Student: The target is a bacterial DUF3558 domain-containing protein, or possibly one domain of it: MPASIVVLVVTALFAASHPAERSAAAQPRRDYAKLDVCEAVPGEIIAHAVGGKLTAVRGTTDKSFSRCRYTVAMPGTDTPSGYVVWISPPDDFEDLKQSIEEPRATVTGLGDGAYIYRDKGDGRFKIYVLKKGDLTFEATADSPESARKVADAVAAHLWKTPIR

The starting design is an 89-residue minibinder: MTPEEELVDFLSNTNFTPENAEEALKKLVELVEKVGANAEEFEKEFRENVNGDIHKVAKELVEKFFKVDEEKSRMIFLGLARLLRAMQQ

Co-folded model of the target and the binder:
């Protein structure tokens, strides 16, 4: 009888760390080594969101990261606008947020969490958006308004979420 | 593939765990040597700071040891943060 009681107590003490909690929460992960942002986020989505005409799409596609640069001709100027979208694992969201020295502001109504800041290195505005269990993306533009438009369009396209 | 691309590929595509972290660090040090950085000093500073603030340590290591563009710097920072996290467990 004493051995059975001891086993029950020991089992109860280990129940909080039982592996079943890990397996019950498992979700399929994206294969980030095969993700091509230029294909995942067609440049026409970007051009439509900012009100211009797509003129170039240039990506870096390799096993280690995926990023796409979009060049858009805007009405009323000869200077094209450049936009960047970067997709990475969802865990990157917090790591990147904590690495930012610049002031940042919360962006509401976008994914499961988002923030914007102005990068002192290039003077551009960058919005990071999290979808828990899926991905983090960055949208880069020359103004906070255009960065928001790009981020909204990317989120709507990737997650089929109505733009607010 | 350039030595910098090989470093970024390793850091981005390896699933670091407490069980593989020591072997992963040894591989990382080899790749630091290949990119032309001071691999001996890098390993020393990594190990001396392995229980420190993950994001501060990763950022300082990137800034001190790697002369790469901003995008590669970000990828290396993220990989170092993941490895540091695995080693602290």
């Amino acid at each position: 009888m004493p051995a059975s009681i001891v086993v029950l107590v020991v089992t109860a003490l280990f129940a909080a760390s039982h592996p079943a909690e890990r397996s019950a929460a498992a979700q399929p992960r994206r294969d980030y080594a095969k993700l091509d942002v230029c294909e995942a986020v067609p440049g026409e989505i970007i051009a439509h969101a900012v009100g211009g005409k797509l003129t170039a799409v240039r990506g870096t596609t390799d096993k280690s990261f995926s990023r796409c640069r979009y060049t858009v001709a805007m009405p009323g100027t000869d200077t094209p606008s450049g936009y960047v979208v970067w997709i990475s694992p969802p865990d990157d969201f917090e790591d990147l947020k904590q690495s930012i020295e610049e002031p940042r502001a919360t962006v509401t109504g976008l994914g499961d969490g988002a923030y914007i800041y102005r990068d002192k290195g290039d003077g551009r505005f960058k919005i990071y958006v999290l979808k828990k269990g899926d991905l983090t993306f960055e949208a880069t533009a020359d103004s906070p308004e255009s960065a928001r438009k790009v981020a909204d369009a990317v989120a709507a396209h990737l997650w089929k979420t109505p733009i607010r | 593939m350039t030595p910098e691309e090989e470093l970024v590929d390793f850091l981005s595509n390896t699933n670091f765990t407490p069980e593989n972290a020591e072997e992963a660090l040894k591989k990382l040090v080899e790749l630091v040597e290949k990119v032309g950085a001071n691999a001996e000093e890098f390993e020393k500073e990594f190990r001396e700071n392995v229980n420190g603030d993950i994001h501060k340590v990763a950022k300082e290591l990137v800034e001190k040891f790697f002369k790469v563009d901003e995008e590669k710097s970000r990828m290396i920072f993220l990989g170092l943060a993941r490895l540091l996290r695995a080693m602290q467990q």

How does it sit?

Tutor: Its fifth helix lies across the target's strand residues Arg67 and Trp86 and its helical stretch from Asp92 to Ser99. Binder helix 4 also reaches that stretch, while helix 1 touches the target's loop at Ser64. Every structure and effect here is computed from a model of the interface, not measured.

Student: What does the binder mutation Arg74Ser do?

Tutor: Predicted binding is far weaker. Arg74, on helix 5, packs against the target's Trp86 and Leu96, hydrogen-bonds to its Tyr128 and forms a salt bridge with its Glu138. Serine is probably too short to fill that space, and the mutant has no reliable pose.

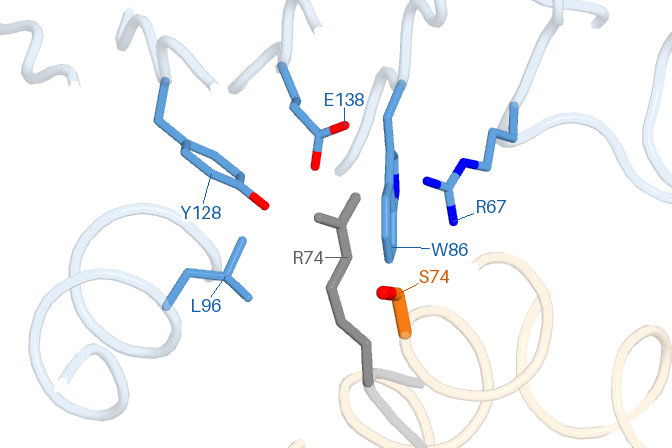
Arg74Ser near target Trp86, Leu96, Tyr128 and Glu138, with the old side chain gray, the new one orange and target residues blue. Here and below, any dashes link polar atoms that lie close in one sampled model; some don't hold up in repeat predictions, and the text doesn't count them.

Student: And Arg82Ser, further along that helix?

Tutor: Predicted affinity is essentially unchanged. The salt bridge to target Asp92 disappears, serine finds no steady partner and the pose shifts, so that bridge seems dispensable. The starting design remains the incumbent, our best so far.

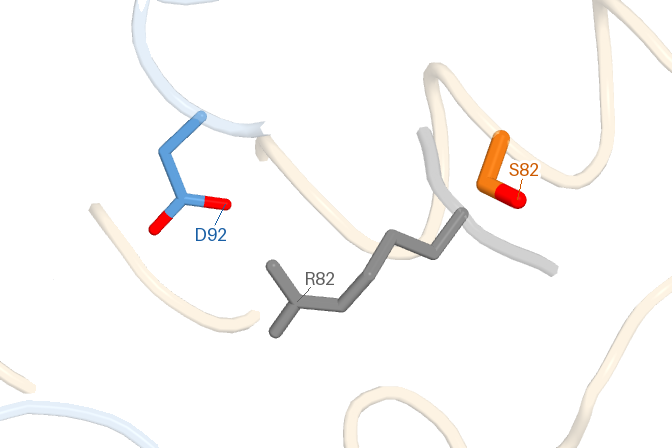
Arg82Ser beside target Asp92.

Student: What about His55Lys, on helix 4?

Tutor: It is expected to reduce affinity sharply. His55 hydrogen-bonds to target Asp95 and packs against it and Gln98. Lysine's charge might seem to suit aspartate, yet no convincing pose emerges, suggesting that the ring's shape and bonding geometry matter more.

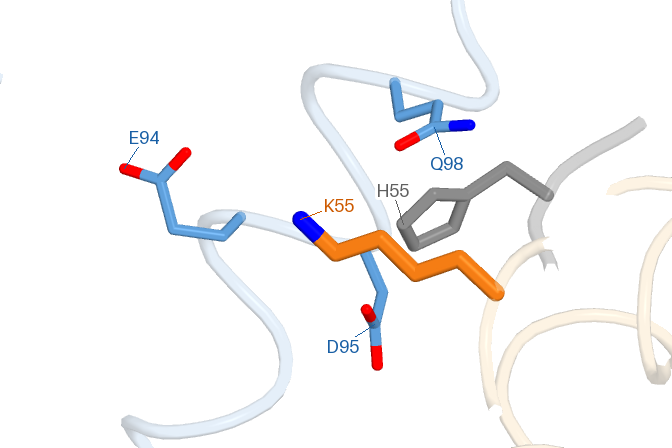
His55Lys near target Asp95 and Gln98.

Student: How does Phe77Gln + Leu78Ile fare?

Tutor: Predicted binding is much weaker, and the placement becomes uncertain. On helix 5, Phe77 rests on target Asp95 and Ser99, and Leu78 on target Asp92 and Leu96. Losing the ring or moving leucine's branch point could spoil that packing, but the pair cannot tell us which.

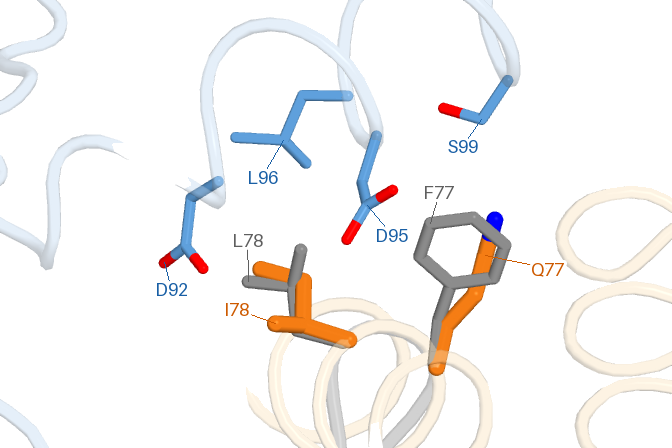
Phe77Gln + Leu78Ile laid onto the earlier design's pose, with target Asp92, Asp95, Leu96 and Ser99.

Student: What of Leu78Arg alone?

Tutor: Expected affinity drops steeply, with no dependable pose. Although target Asp92 offers an opposite charge, a long, charged side chain probably fits poorly where leucine covers the target's nonpolar Leu96.

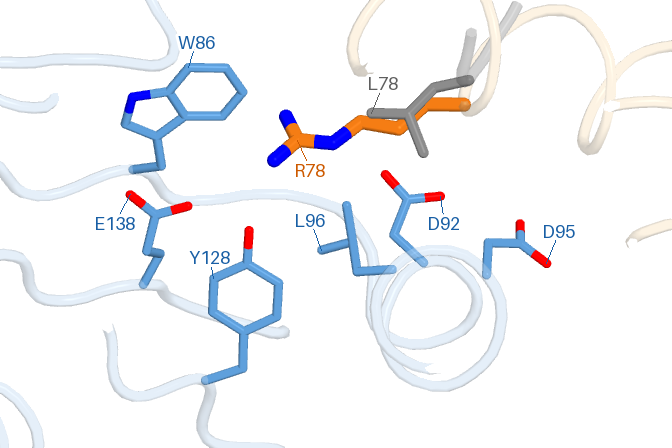
Leu78Arg near target Asp92, Asp95 and Leu96.

Student: And Ala81His?

Tutor: This mutant is predicted to bind far more weakly. Ala81, on helix 5, only grazes target Asp95, and with histidine the model cannot settle on a placement. There may be too little room for a ring.

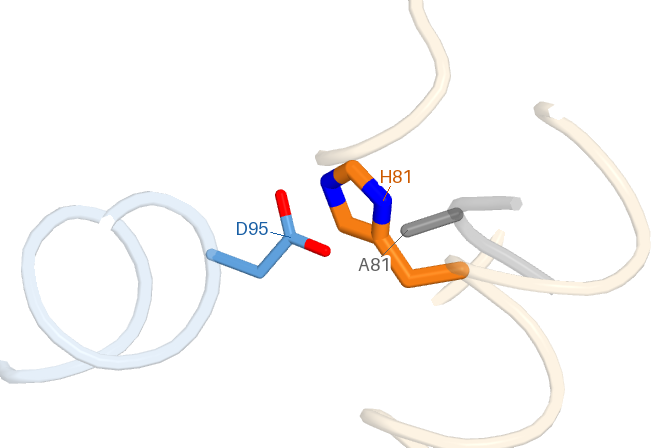
Ala81His beside target Asp95.

Student: What happens with Lys59Glu?

Tutor: Predicted binding is weaker. Lys59, on helix 4, forms a salt bridge with Glu101 in a target loop. Reversing the charge presumably turns attraction into repulsion, though the mutant's pose is too doubtful to show it.

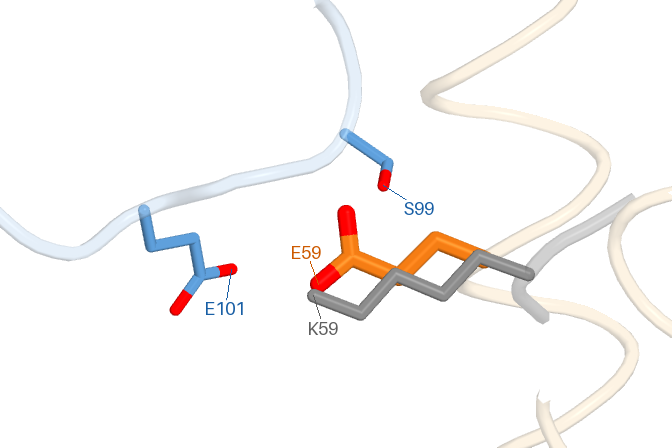
Lys59Glu near target Ser99 and Glu101.

Student: How about Phe77Tyr?

Tutor: It is expected to enhance affinity, and becomes the incumbent. The ring still packs on target Asp95 and Ser99, and tyrosine adds a hydrogen bond to the Asp95 backbone. That plausibly explains the gain, even though binder Val8 loses touch with target Ser64.

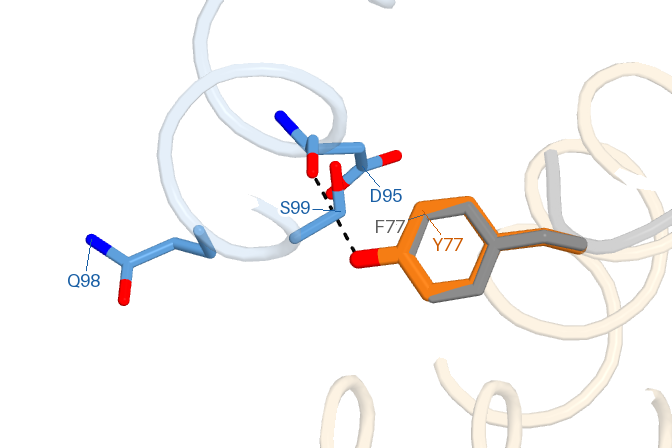
Phe77Tyr with target Asp95, Gln98 and Ser99.

Student: From there, what does Asn13Asp + Tyr77Trp do?

Tutor: Predicted binding is weaker than the incumbent's. On helix 1, Asn13 hydrogen-bonds to the target's Lys63 backbone, whereas aspartate sits near the like-charged target Asp31. Tryptophan packs on target Leu96 and Ser99 but gives up tyrosine's hydrogen bond. Either could be costly, and binder Arg82 also trades target Asp92 for Arg29.

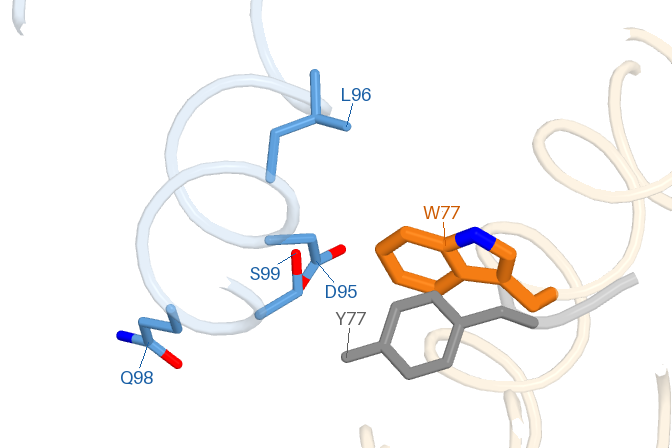
Tyr77Trp with target Asp95, Leu96 and Ser99.

Student: What about Arg74Glu?

Tutor: A large loss of affinity is predicted, with no trustworthy pose. Arginine packs on target Trp86 and Leu96 and pairs with target Glu138. Glutamate would likely bring a repelling charge toward Glu138 and cover the nonpolar residues poorly.

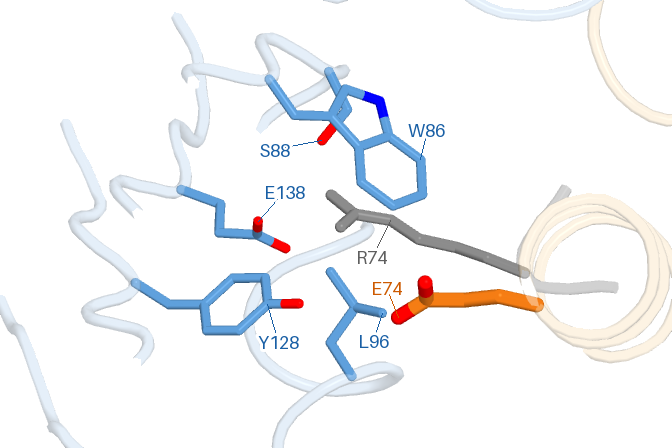
Arg74Glu near target Trp86, Leu96 and Glu138.

Student: And Arg74Ile?

Tutor: Predicted binding holds about level, so the incumbent keeps arginine. Isoleucine loses the salt bridge and the Leu96 contact but still packs on target Trp86. Taken with serine and glutamate, this suggests that nonpolar bulk against Trp86 matters more than positive charge.

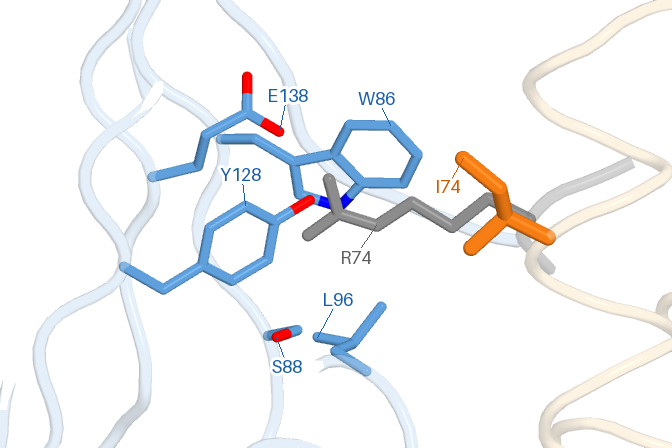
Arg74Ile near target Trp86, Leu96 and Glu138.

Student: How does Met75Tyr + Ala81Lys fare?

Tutor: The pair is expected to reduce affinity greatly, and leaves the docking unresolved. Flexible Met75, on helix 5, fits against target Phe65 and Trp86, where a rigid ring may not. Lysine might also crowd target Asp95, which alanine just brushes. Their effects cannot be separated.

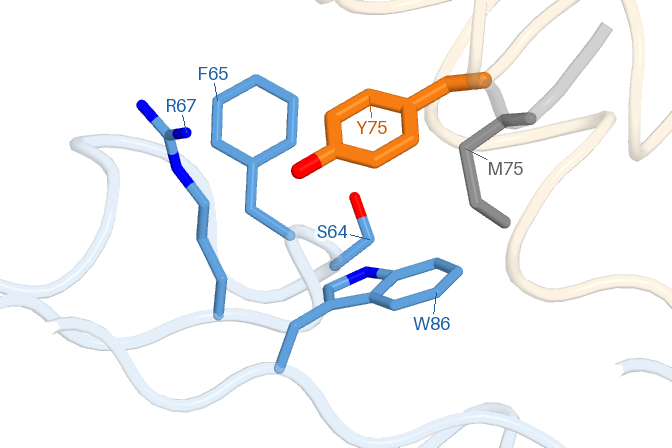
Met75Tyr near target Phe65 and Trp86.

Student: What does Glu71Met do?

Tutor: Predicted binding is far stronger, making this the incumbent. Glu71, on helix 5, forms a salt bridge with target Arg67 but also lies against the target's aromatic Phe65 and Trp86. Methionine packs on all of them, probably suiting that greasy patch better than a carboxylate does. Elsewhere, binder Lys72 gains a salt bridge to target Asp62, while binder Arg82 loses its bridge to target Asp92.

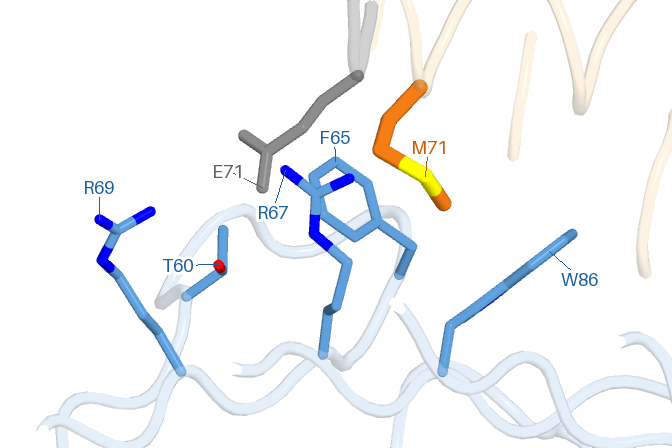
Glu71Met with target Phe65, Arg67 and Trp86.

Student: What about Ala81His on this background?

Tutor: Expected affinity again falls sharply. This time histidine packs on target Asp95 and hydrogen-bonds to target Gln98, but binder His55 and Tyr77 lose interactions with Asp95. The ring appears to displace more valuable contacts, and new ones around target Ala26 to Arg29 do not compensate.

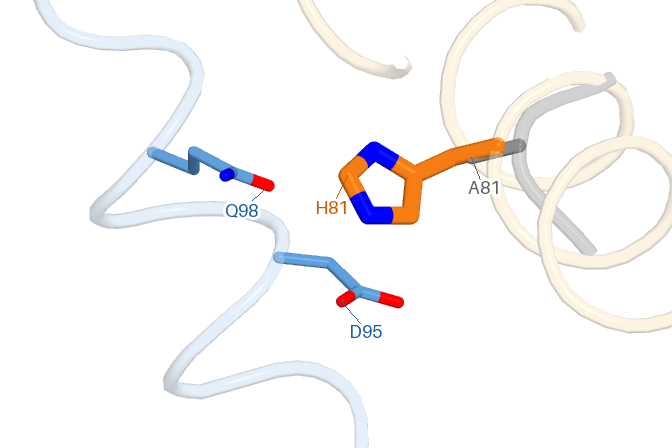
Ala81His with target Asp95 and Gln98.

Student: And Ala81Val + Arg82Trp?

Tutor: Together they are expected to enhance affinity, and both are kept. Valine, like alanine, only skims target Asp95. Arg82 lies against the target's like-charged Arg29, whereas tryptophan packs on target Ala25 and Asp91. Less repulsion and new packing could explain the gain, but neither mutation is isolated. Binder Lys59 also swaps its salt bridge with target Glu101 for a hydrogen bond to the target's Ser99 backbone.

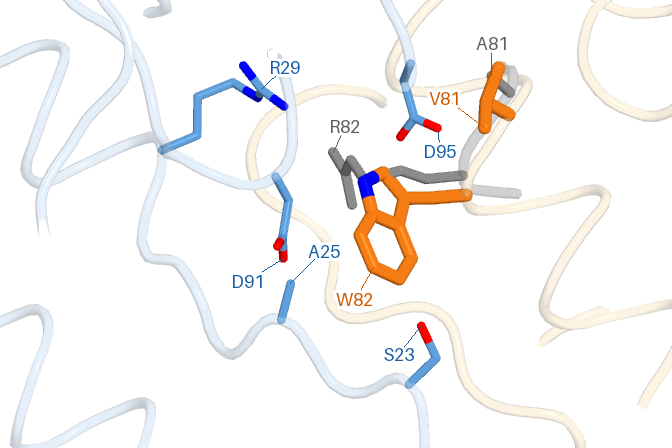
Ala81Val + Arg82Trp with target Ala25, Arg29, Asp91 and Asp95.

Student: Which design is best overall?

Tutor: The one carrying Glu71Met + Phe77Tyr + Ala81Val + Arg82Trp, with a confidently modelled interface and far stronger predicted binding than the start: MTPEEELVDFLSNTNFTPENAEEALKKLVELVEKVGANAEEFEKEFRENVNGDIHKVAKELVEKFFKVDEMKSRMIYLGLVWLLRAMQQ

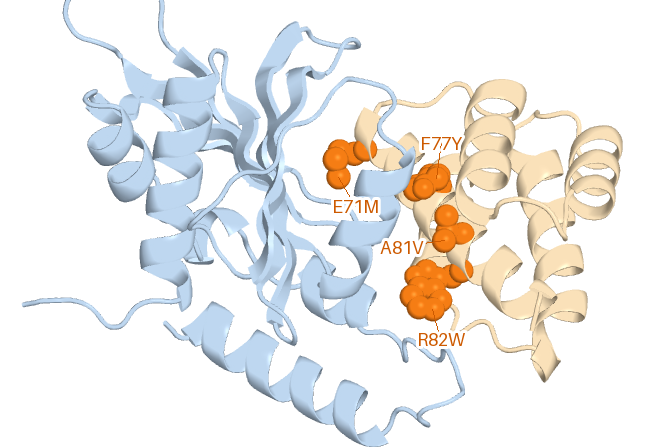
The final complex, with the target pale blue, the binder pale orange and side chains that differ from the start as orange spheres.

Student: So what does this target want from a binder?

Tutor: The predictions favor nonpolar packing over the target's Phe65 and Trp86, from methionine at binder position 71, the original Met75, and arginine or isoleucine at 74. Against the target's helix, they favor His55 and Tyr77 hydrogen-bonding to Asp95, Leu78 covering Leu96, and lysine at 59 near Glu101. Position 81 seems to need a compact side chain, while 82 is more permissive, with tryptophan favored alongside Val81.

They disfavor serine or glutamate at 74, lysine at 55, glutamate at 59, arginine at 78 and histidine at 81. An opposite charge nearby is not reason enough to choose a residue, since fit here often appears to count for more than a salt bridge.